How do you get a helical binder to hold onto a surface made mostly of strands and loops, with acidic and basic side chains scattered among small residues and exposed backbone? Polar groups there are already well served by water, so a binder that covers them has to offer something comparable in return. That is the problem on this MaoC/PaaZ C-terminal domain-containing protein from Haloarculaceae, and the starting point is an 82-residue minibinder with three helices.

Target sequence: MLYFEDFSEGETFELSSQTLTRAEIVEFAEQWDPQPFHLGEDHGKDAVFDGLVASGLHTLCLGSRTMITEVMNESANMGGKGITDISFHRPVEPEDTLTGRLDVLETTATHPERGDVTFELTMTTPDGAPVLSATYVSILGRRPDA

Starting binder: SSDEEDAQLLQQLKQVMEQLQQAQQMLKKAKEEGDEALAKQAAAMIRQLRKQETQLFLENGKSDNPELKAAVAELTKEFSNN

Folding the sequences together gives this model.
């Protein structure tokens, strides 16, 4: 189990790759972000996007899933304070493969029994180009006995 | 943009990735030795280098040059596997 003290500023966690299908893009959008360009609908000649693109919220959820399953579930996680500075850098298309990276930006001992760990999540395509970045602040339990 | 500008972008990205690798090694050594001041310095360098790396990737994304994009992908693979 990873406690607050097991996270150091400057550390990086490599997260698993995920490939996003057309069906998954449309399914997510129908429930959570039903904009025409996330559903594959024709927008005419003035459209910003040519073809189907995934919701940025979908990309955030993919990153969060791997962060949760590969890092946070192995830790004394007590919940989140927030997600801030969400940037959608590039569109995500069907069959894109996305890989997450989690960087520890800051750790703060806020309480004798817990502390805050600030992470930056970056989702990239195989060429290394970022498609999303976001800042997560997590509350972690401190090691119970020295 | 010119071939010369594309070559500069690739060289800048390579330099940032090399510096990032060096800073990560410095952080690892500082933690092994219990040197908190050096660890903090290394973490700050890593944070700054990540910002530069992101900016360079965004600049590459504005280019339509497929040779540049392929070279960047190869460079990224080299540093991810090491």
């Amino acid at each position: 189990m990873l406690y607050f003290e097991d996270f150091s500023e400057g550390e990086t966690f490599e997260l698993s790759s995920q490939t996003l299908t057309r069906a998954e893009i449309v399914e997510f959008a129908e429930q959570w972000d039903p904009q025409p360009f996330h559903l594959g609908e024709d927008h005419g000649k003035d459209a910003v996007f040519d073809g189907l693109v995934a919701s940025g919220l979908h990309t955030l959820c993919l990153g969060s899933r791997t962060m949760i399953t590969e890092v946070m579930n192995e830790s004394a996680n007590m919940g989140g304070k927030g997600i801030t500075d969400i940037s959608f850098h590039r569109p995500v298309e069907p069959e894109d493969t996305l890989t997450g990276r989690l960087d520890v930006l800051e750790t703060t001992a806020t309480h004798p029994e817990r502390g805050d760990v600030t992470f930056e999540l970056t989702m990239t395509t195989p060429d290394g180009a970022p498609v999303l970045s976001a800042t997560y602040v997590s509350i972690l339990g401190r090691r119970p006995d020295a | 943009s010119s071939d010369e500008e594309d070559a500069q972008l690739l060289q800048q990205l390579k330099q940032v990735m090399e510096q990032l690798q060096q800073a990560q090694q410095m952080l690892k050594k500082a933690k092994e030795e219990g040197d908190e001041a050096l660890a903090k310095q290394a973490a700050a360098m890593i944070r700054q280098l990540r910002k530069q790396e992101t900016q360079l990737f965004l600049e590459n994304g504005k280019s339509d040059n497929p040779e540049l994009k392929a070279a960047v992908a190869e460079l990224t693979k080299e540093f991810s596997n090491n």

Nothing here is measured: the structures are computed, and each effect on binding is a prediction drawn from them. Every mutant is compared with the parent sequence, meaning the best design so far. Mutations are always in the binder, and I label target residues as such.

Start with E53D in helix 2, where the glutamate only grazes target R101. It is predicted to underperform the parent sequence by a wide margin, with no reliable binding pose. Aspartate keeps the charge but is one methylene shorter and less comfortable in a helix. Reach toward the arginine may matter, though such a faint contact hardly explains so large a drop.

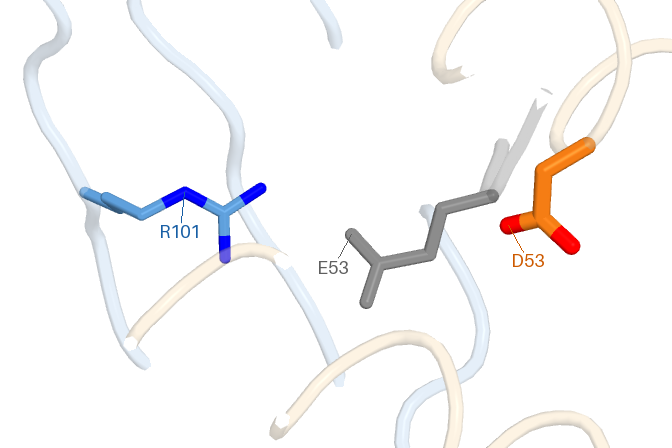
E53D beside target R101, with the old side chain in gray, the new one in orange and target residues in blue. Here and below, any dashes link polar atoms that lie close in one sampled model; the description keeps to bonds found in a majority of the models.

Q24M changes a helix 1 glutamine that brushes target T12. Engineered into the parent sequence, it loosens predicted binding. The methionine makes no consistent contact with the target. It is similar in length to glutamine but lacks the amide, so this polar edge of the site probably prefers a side chain that can hydrogen bond.

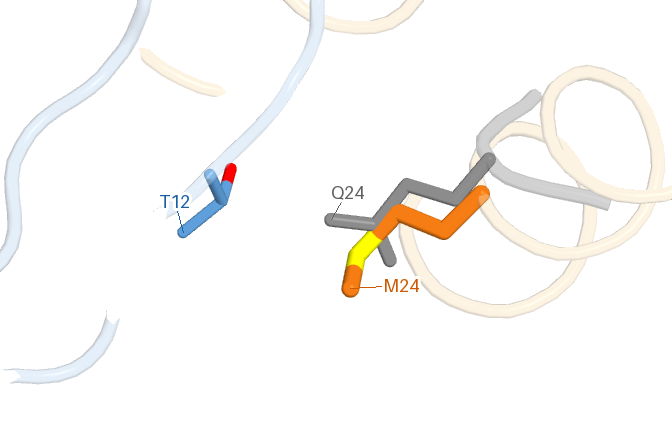
Q24M with target T12.

I46Q+R47L+R50Y alters the middle of helix 2. I46 lightly touches target G10, R47 rests on target L105, and R50 forms a salt bridge with target D103 while lying against the like-charged target R101. This variant is expected to be a much weaker binder, and it has no dependable placement. Removing two positive charges opposite an acid-rich surface is a plausible cause, but the three mutations cannot be separated here.

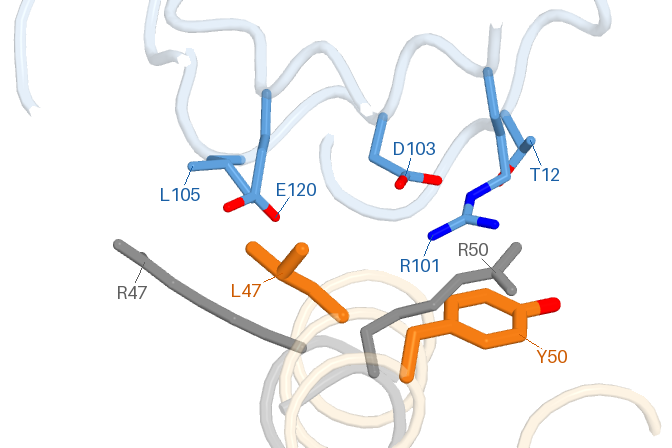
R50Y and R47L, overlaid on the earlier design's pose, with target T12, R101, D103, L105 and E120.

R50Y alone replaces just the arginine that pairs with target D103 and leans on target R101. Predicted binding worsens sharply, again without a trustworthy pose, so this mutation is enough to do the damage by itself. Tyrosine could in principle stack against R101, but it offers no charge to D103. I infer that the salt bridge is worth more than relief from the neighboring positive charge.

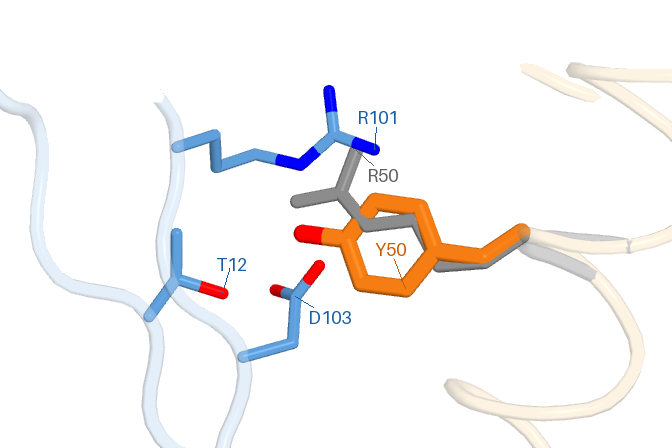
R50Y, overlaid on the earlier design's pose, with target T12, R101 and D103.

L27M+R50E+F57M touches three parts of the interface: L27 against target G10, R50 at target R101 and D103, and F57 along the target loop of G128, A129 and P130. Edited this way, the binder is predicted to bind far less strongly, and its position becomes uncertain. A glutamate at 50 might suit R101, but it would also face the acid of D103. That is the likeliest problem, although the methionines are not tested separately.

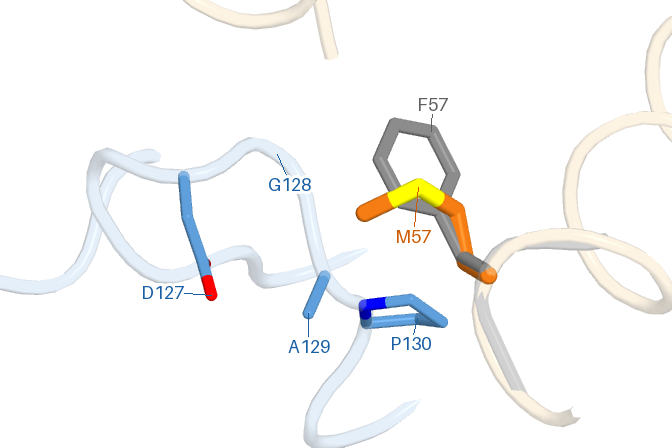
F57M, overlaid on the earlier design's pose, with target D127, G128, A129 and P130.

In K31Q+R50D+T76A, the outgoing K31 contacts target S8 and forms a salt bridge with target E11, while R50 pairs with target D103. T76, on helix 3, sits against target D127 and G128 and hydrogen bonds to the D127 backbone. The computed call is strongly unfavorable, with no convincing complex. The mutant gives up the side chains behind both salt bridges and the hydrogen bond, so the blame cannot be assigned to any one of them.

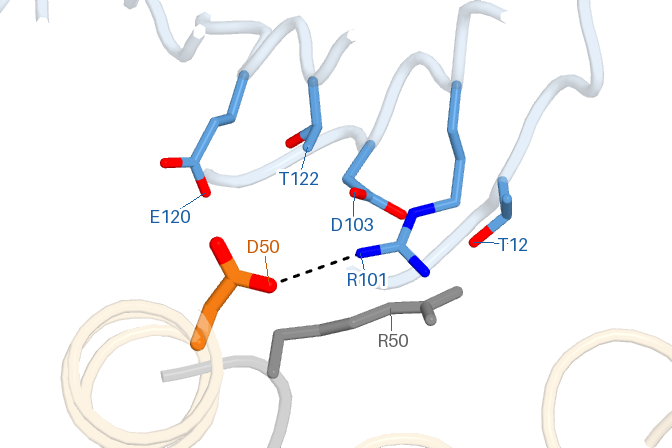
R50D with target T12, R101, D103, E120 and T122.

I46Q+F57Y+L58Y replaces three hydrophobic residues on helix 2, with I46 just reaching target G10, F57 lying on target G128 through P130, and L58 meeting target H89. In the prediction it falls far behind the parent sequence and finds no settled orientation. Neighboring tyrosines may be too bulky against the target's loops, but the glutamine could also be responsible.

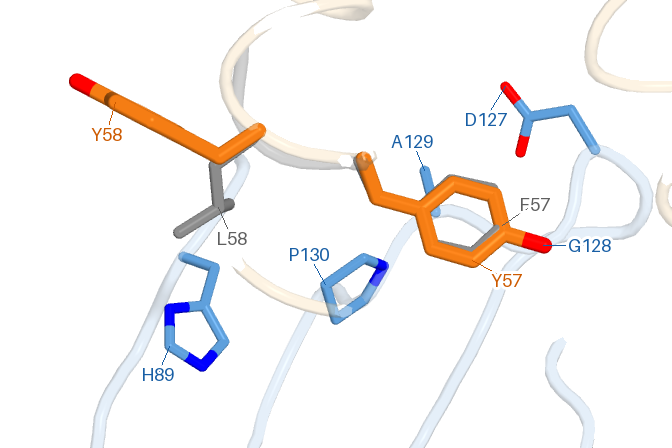
F57Y and L58Y, overlaid on the earlier design's pose, with target H89, D127, G128, A129 and P130.

E53Y returns to the glutamate at the fringe of target R101, this time with an aromatic ring. It greatly loosens modelled binding, leaving no pose solid enough to interpret. Since the shorter acid also does poorly, this position may need both the charge and the length of glutamate.

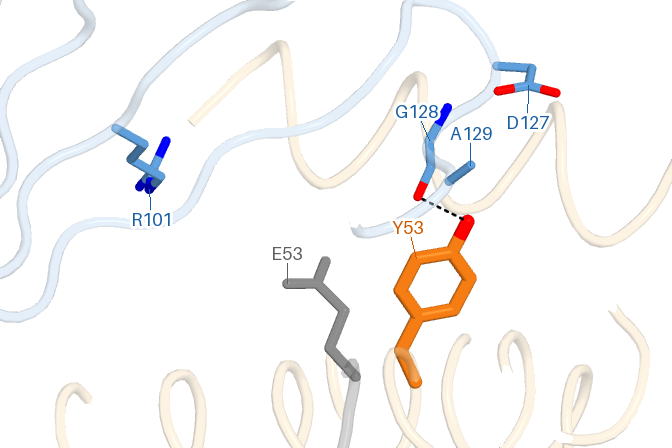
E53Y with target R101, D127, G128 and A129.

A43S adds a hydroxyl to a helix 2 alanine that sits against target E9. The variant is predicted to be a far weaker binder and cannot be placed with confidence. That is a big response to one extra oxygen. The helix may pass so close to the target here that there is no room for it, though this is only an inference.

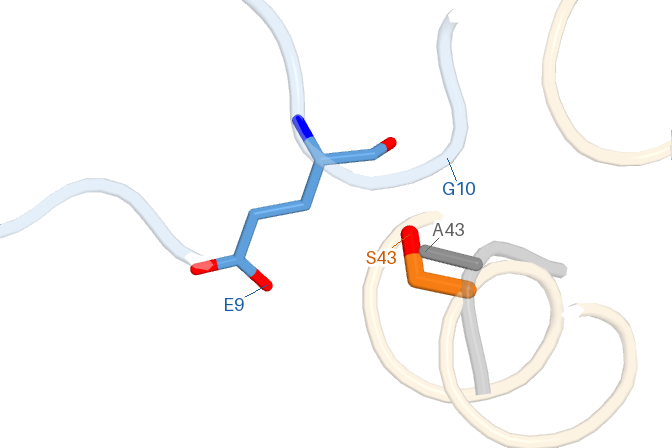
A43S with target E9 and G10.

A43R+R50Y+V72R changes the alanine against target E9, the arginine paired with target D103, and a helix 3 valine that skims target D127. Expected binding worsens severely, and no clear docking arrangement emerges. The new arginines are placed near target acids, but they evidently do not make up for R50Y, which is harmful alone. Their own effects remain unknown.

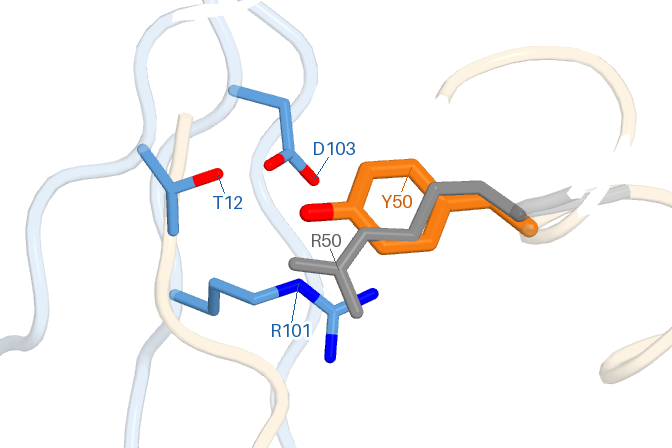
R50Y, overlaid on the earlier design's pose, with target T12, R101 and D103.

K31M+K40Q+R47K involves three basic residues: K31 at target S8 and E11, K40 in marginal contact with target E9, and R47 on target L105. With these mutations, the binder is predicted to hold the target much less strongly, and the pose is unreliable. Two positive charges disappear beside the target's E9 and E11, which could account for it, although lysine may also be a poor substitute at 47.

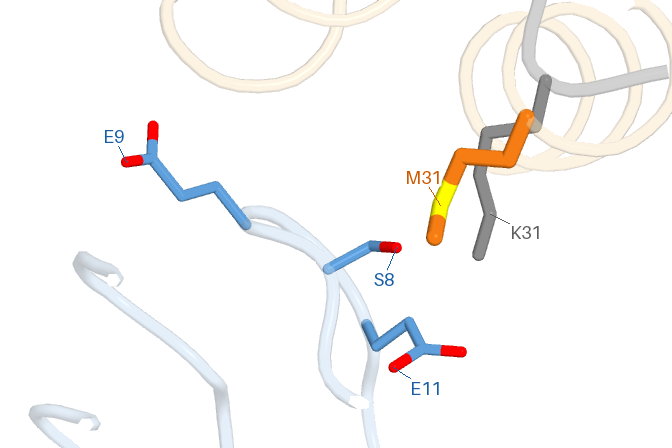
K31M, overlaid on the earlier design's pose, with target S8, E9 and E11.

A43G+T76V+S80K replaces the alanine against target E9, the threonine bonded to the backbone of target D127, and a helix 3 serine with no regular target contact. The computed call is favorable, and this mutant becomes the parent sequence.

The new residues make only light contacts: G43 with target E9 and G10, V76 with target P126, D127 and G128, and K80 with target E14 and T99. More happens around them. Binder K31 gains a hydrogen bond to the backbone of target D6, I46 settles onto target G10, and L58 picks up target P130 as F57 lets go of it. The binder appears to reseat itself, perhaps because glycine allows a closer approach, but this mutant alone cannot divide the credit.

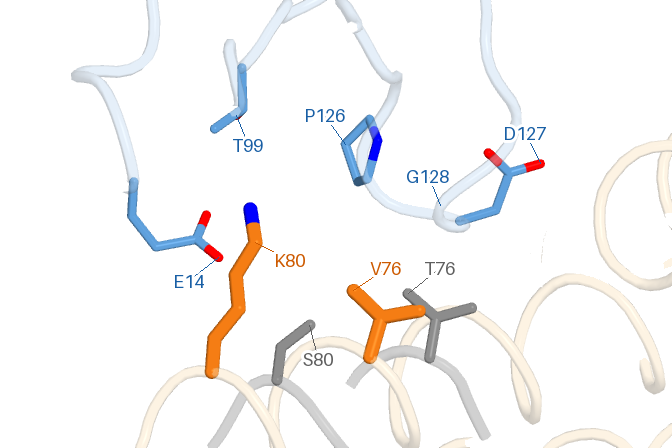
T76V and S80K with target E14, T99, P126, D127 and G128.

L27F enlarges the helix 1 leucine that now lies across target G10 and E11. It is predicted to underperform the parent sequence. The ring contacts target S8 and E11, while binder K31 loses its salt bridge to E11, its contact with S8 and its hydrogen bond to the D6 backbone. Residues 27 and 31 are one helical turn apart, so the phenylalanine probably crowds the lysine out of place.

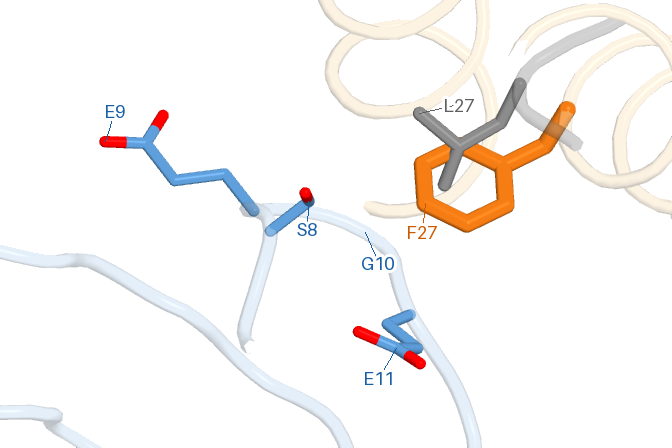
L27F with target S8, E9, G10 and E11.

E53F puts a purely hydrophobic ring in place of the glutamate that barely reaches target R101. In the new parent sequence, it loosens predicted binding drastically, and no credible pose remains. Aspartate, tyrosine and phenylalanine all fare badly here, which fits a need for a long acidic side chain even though the original contact looks minor.

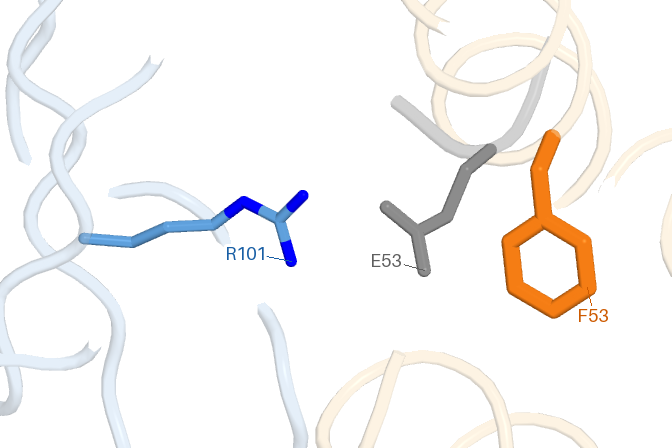
E53F with target R101.

F57Q swaps out the phenylalanine that at this stage rests only on target G128. This variant is predicted to be a stronger binder and takes over as the parent sequence. The glutamine keeps the G128 contact and adds a hydrogen bond to the backbone of target D127. Nearby, binder N60 gains a hydrogen bond and K69 a salt bridge to D127, and E53 forms a salt bridge with target R101. A slim amide probably suits this exposed loop better than a ring does, satisfying its backbone and letting other polar groups come within reach.

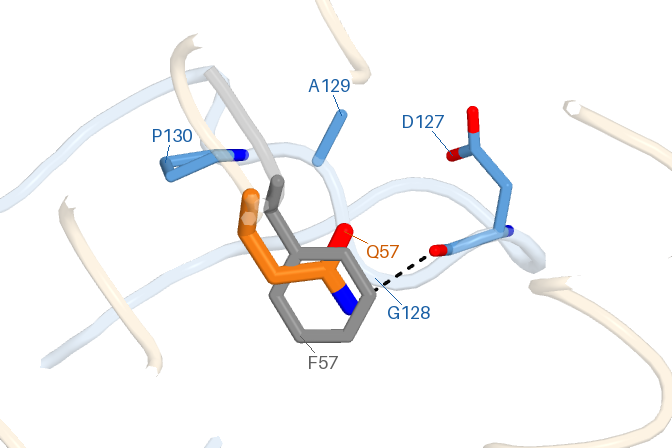
F57Q with target D127, G128, A129 and P130.

G43A restores the original methyl group where glycine lightly meets target E9 and G10. Modelled binding worsens, so G43 stays. Alanine presses on E9 again, but the binder loses the K31 hydrogen bond to the target D6 backbone, along with the salt bridges from R47 to target E9 and from E53 to target R101. This isolates a benefit from glycine. Alanine is normally the better helix former, so the likely explanation is clearance, which also fits the serine result.

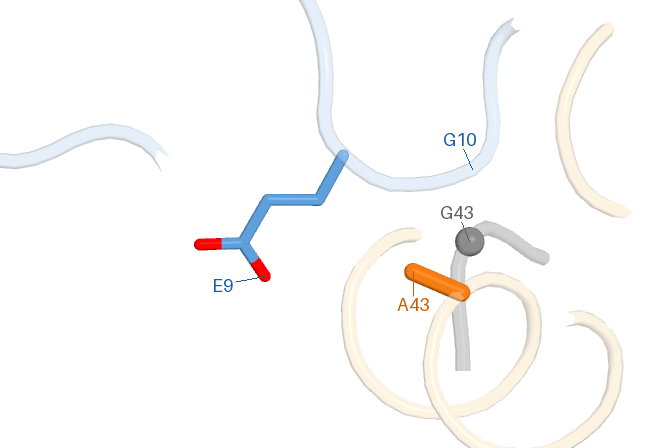
G43A with target E9 and G10.

E32A removes a helix 1 glutamate that has no persistent contact with the target. Edited this way, the binder is expected to bind about as strongly, and the parent sequence is kept. The alanine does not engage the target either. Although it is next to K31, this position seems to lie outside the interface.

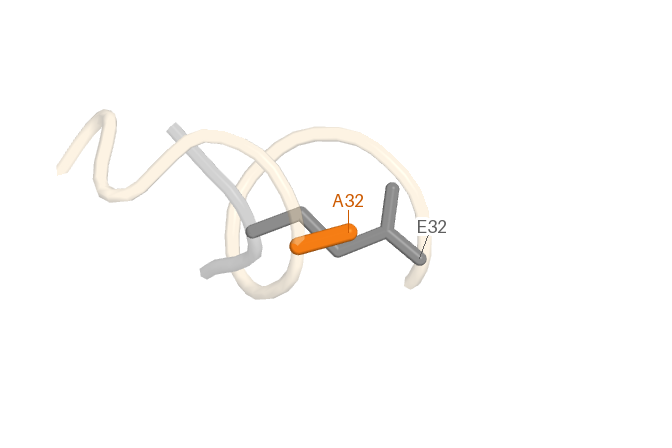
E32A, with no target residue close enough to be drawn.

I46S trims the branched helix 2 side chain that sits on target G10. The predicted effect is favorable, and the mutation is carried forward. Serine still contacts G10, while binder Q24 gains a hydrogen bond to the G10 backbone and R50 packs against target D103. The salt bridge from E53 to target R101 is lost, so that particular pairing cannot be the whole reason glutamate is preferred. As at 43, a smaller residue probably lets the binder sit closer.

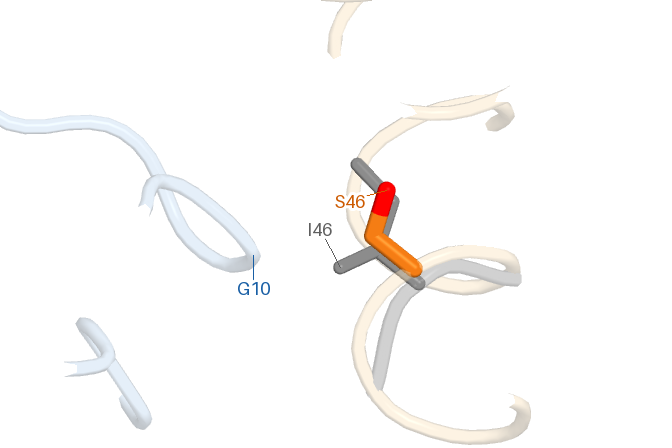
I46S with target G10.

The best design overall is A43G+I46S+F57Q+T76V+S80K. It is predicted to bind far better than the starting sequence, and its modelled interface is confident.

Final binder: SSDEEDAQLLQQLKQVMEQLQQAQQMLKKAKEEGDEALAKQAGAMSRQLRKQETQLQLENGKSDNPELKAAVAELVKEFKNN

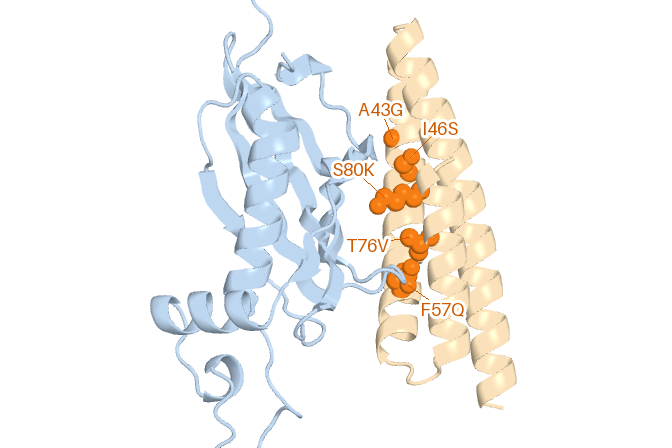
The whole final complex, with the target in pale blue, the binder in pale orange and side chains that differ from the start as orange spheres.

For this target, the predictions favor a close-fitting, largely polar binder face. At the center, keep arginine at 50, which forms a salt bridge with target D103 and a hydrogen bond to target T12. Beside it, R47 covers target E9 and L105, and position 53 prefers glutamate to a shorter acid or an aromatic.

Against the target's D6 to E11 stretch, they favor lysine at 31 for E11, S8 and the D6 backbone, glutamine at 24 for the G10 backbone, and a leucine at 27 that leaves the lysine room. Positions 43 and 46 do best small, as glycine and serine. Around target D127, the preferred arrangement is polar, with Q57 bonding to the backbone and N60 and K69 engaging the residue too. A73 adds packing there, while L58 covers target H89 and P130 and the G61 backbone bonds to target R90. V76 and K80 come along with glycine 43, and their separate value is untested.

The things to avoid, as far as these predictions go, are extra bulk near target E9 and G10, aromatic rings at 27, 50, 53 and 57, and the loss of the positive charges that face target E11 and D103.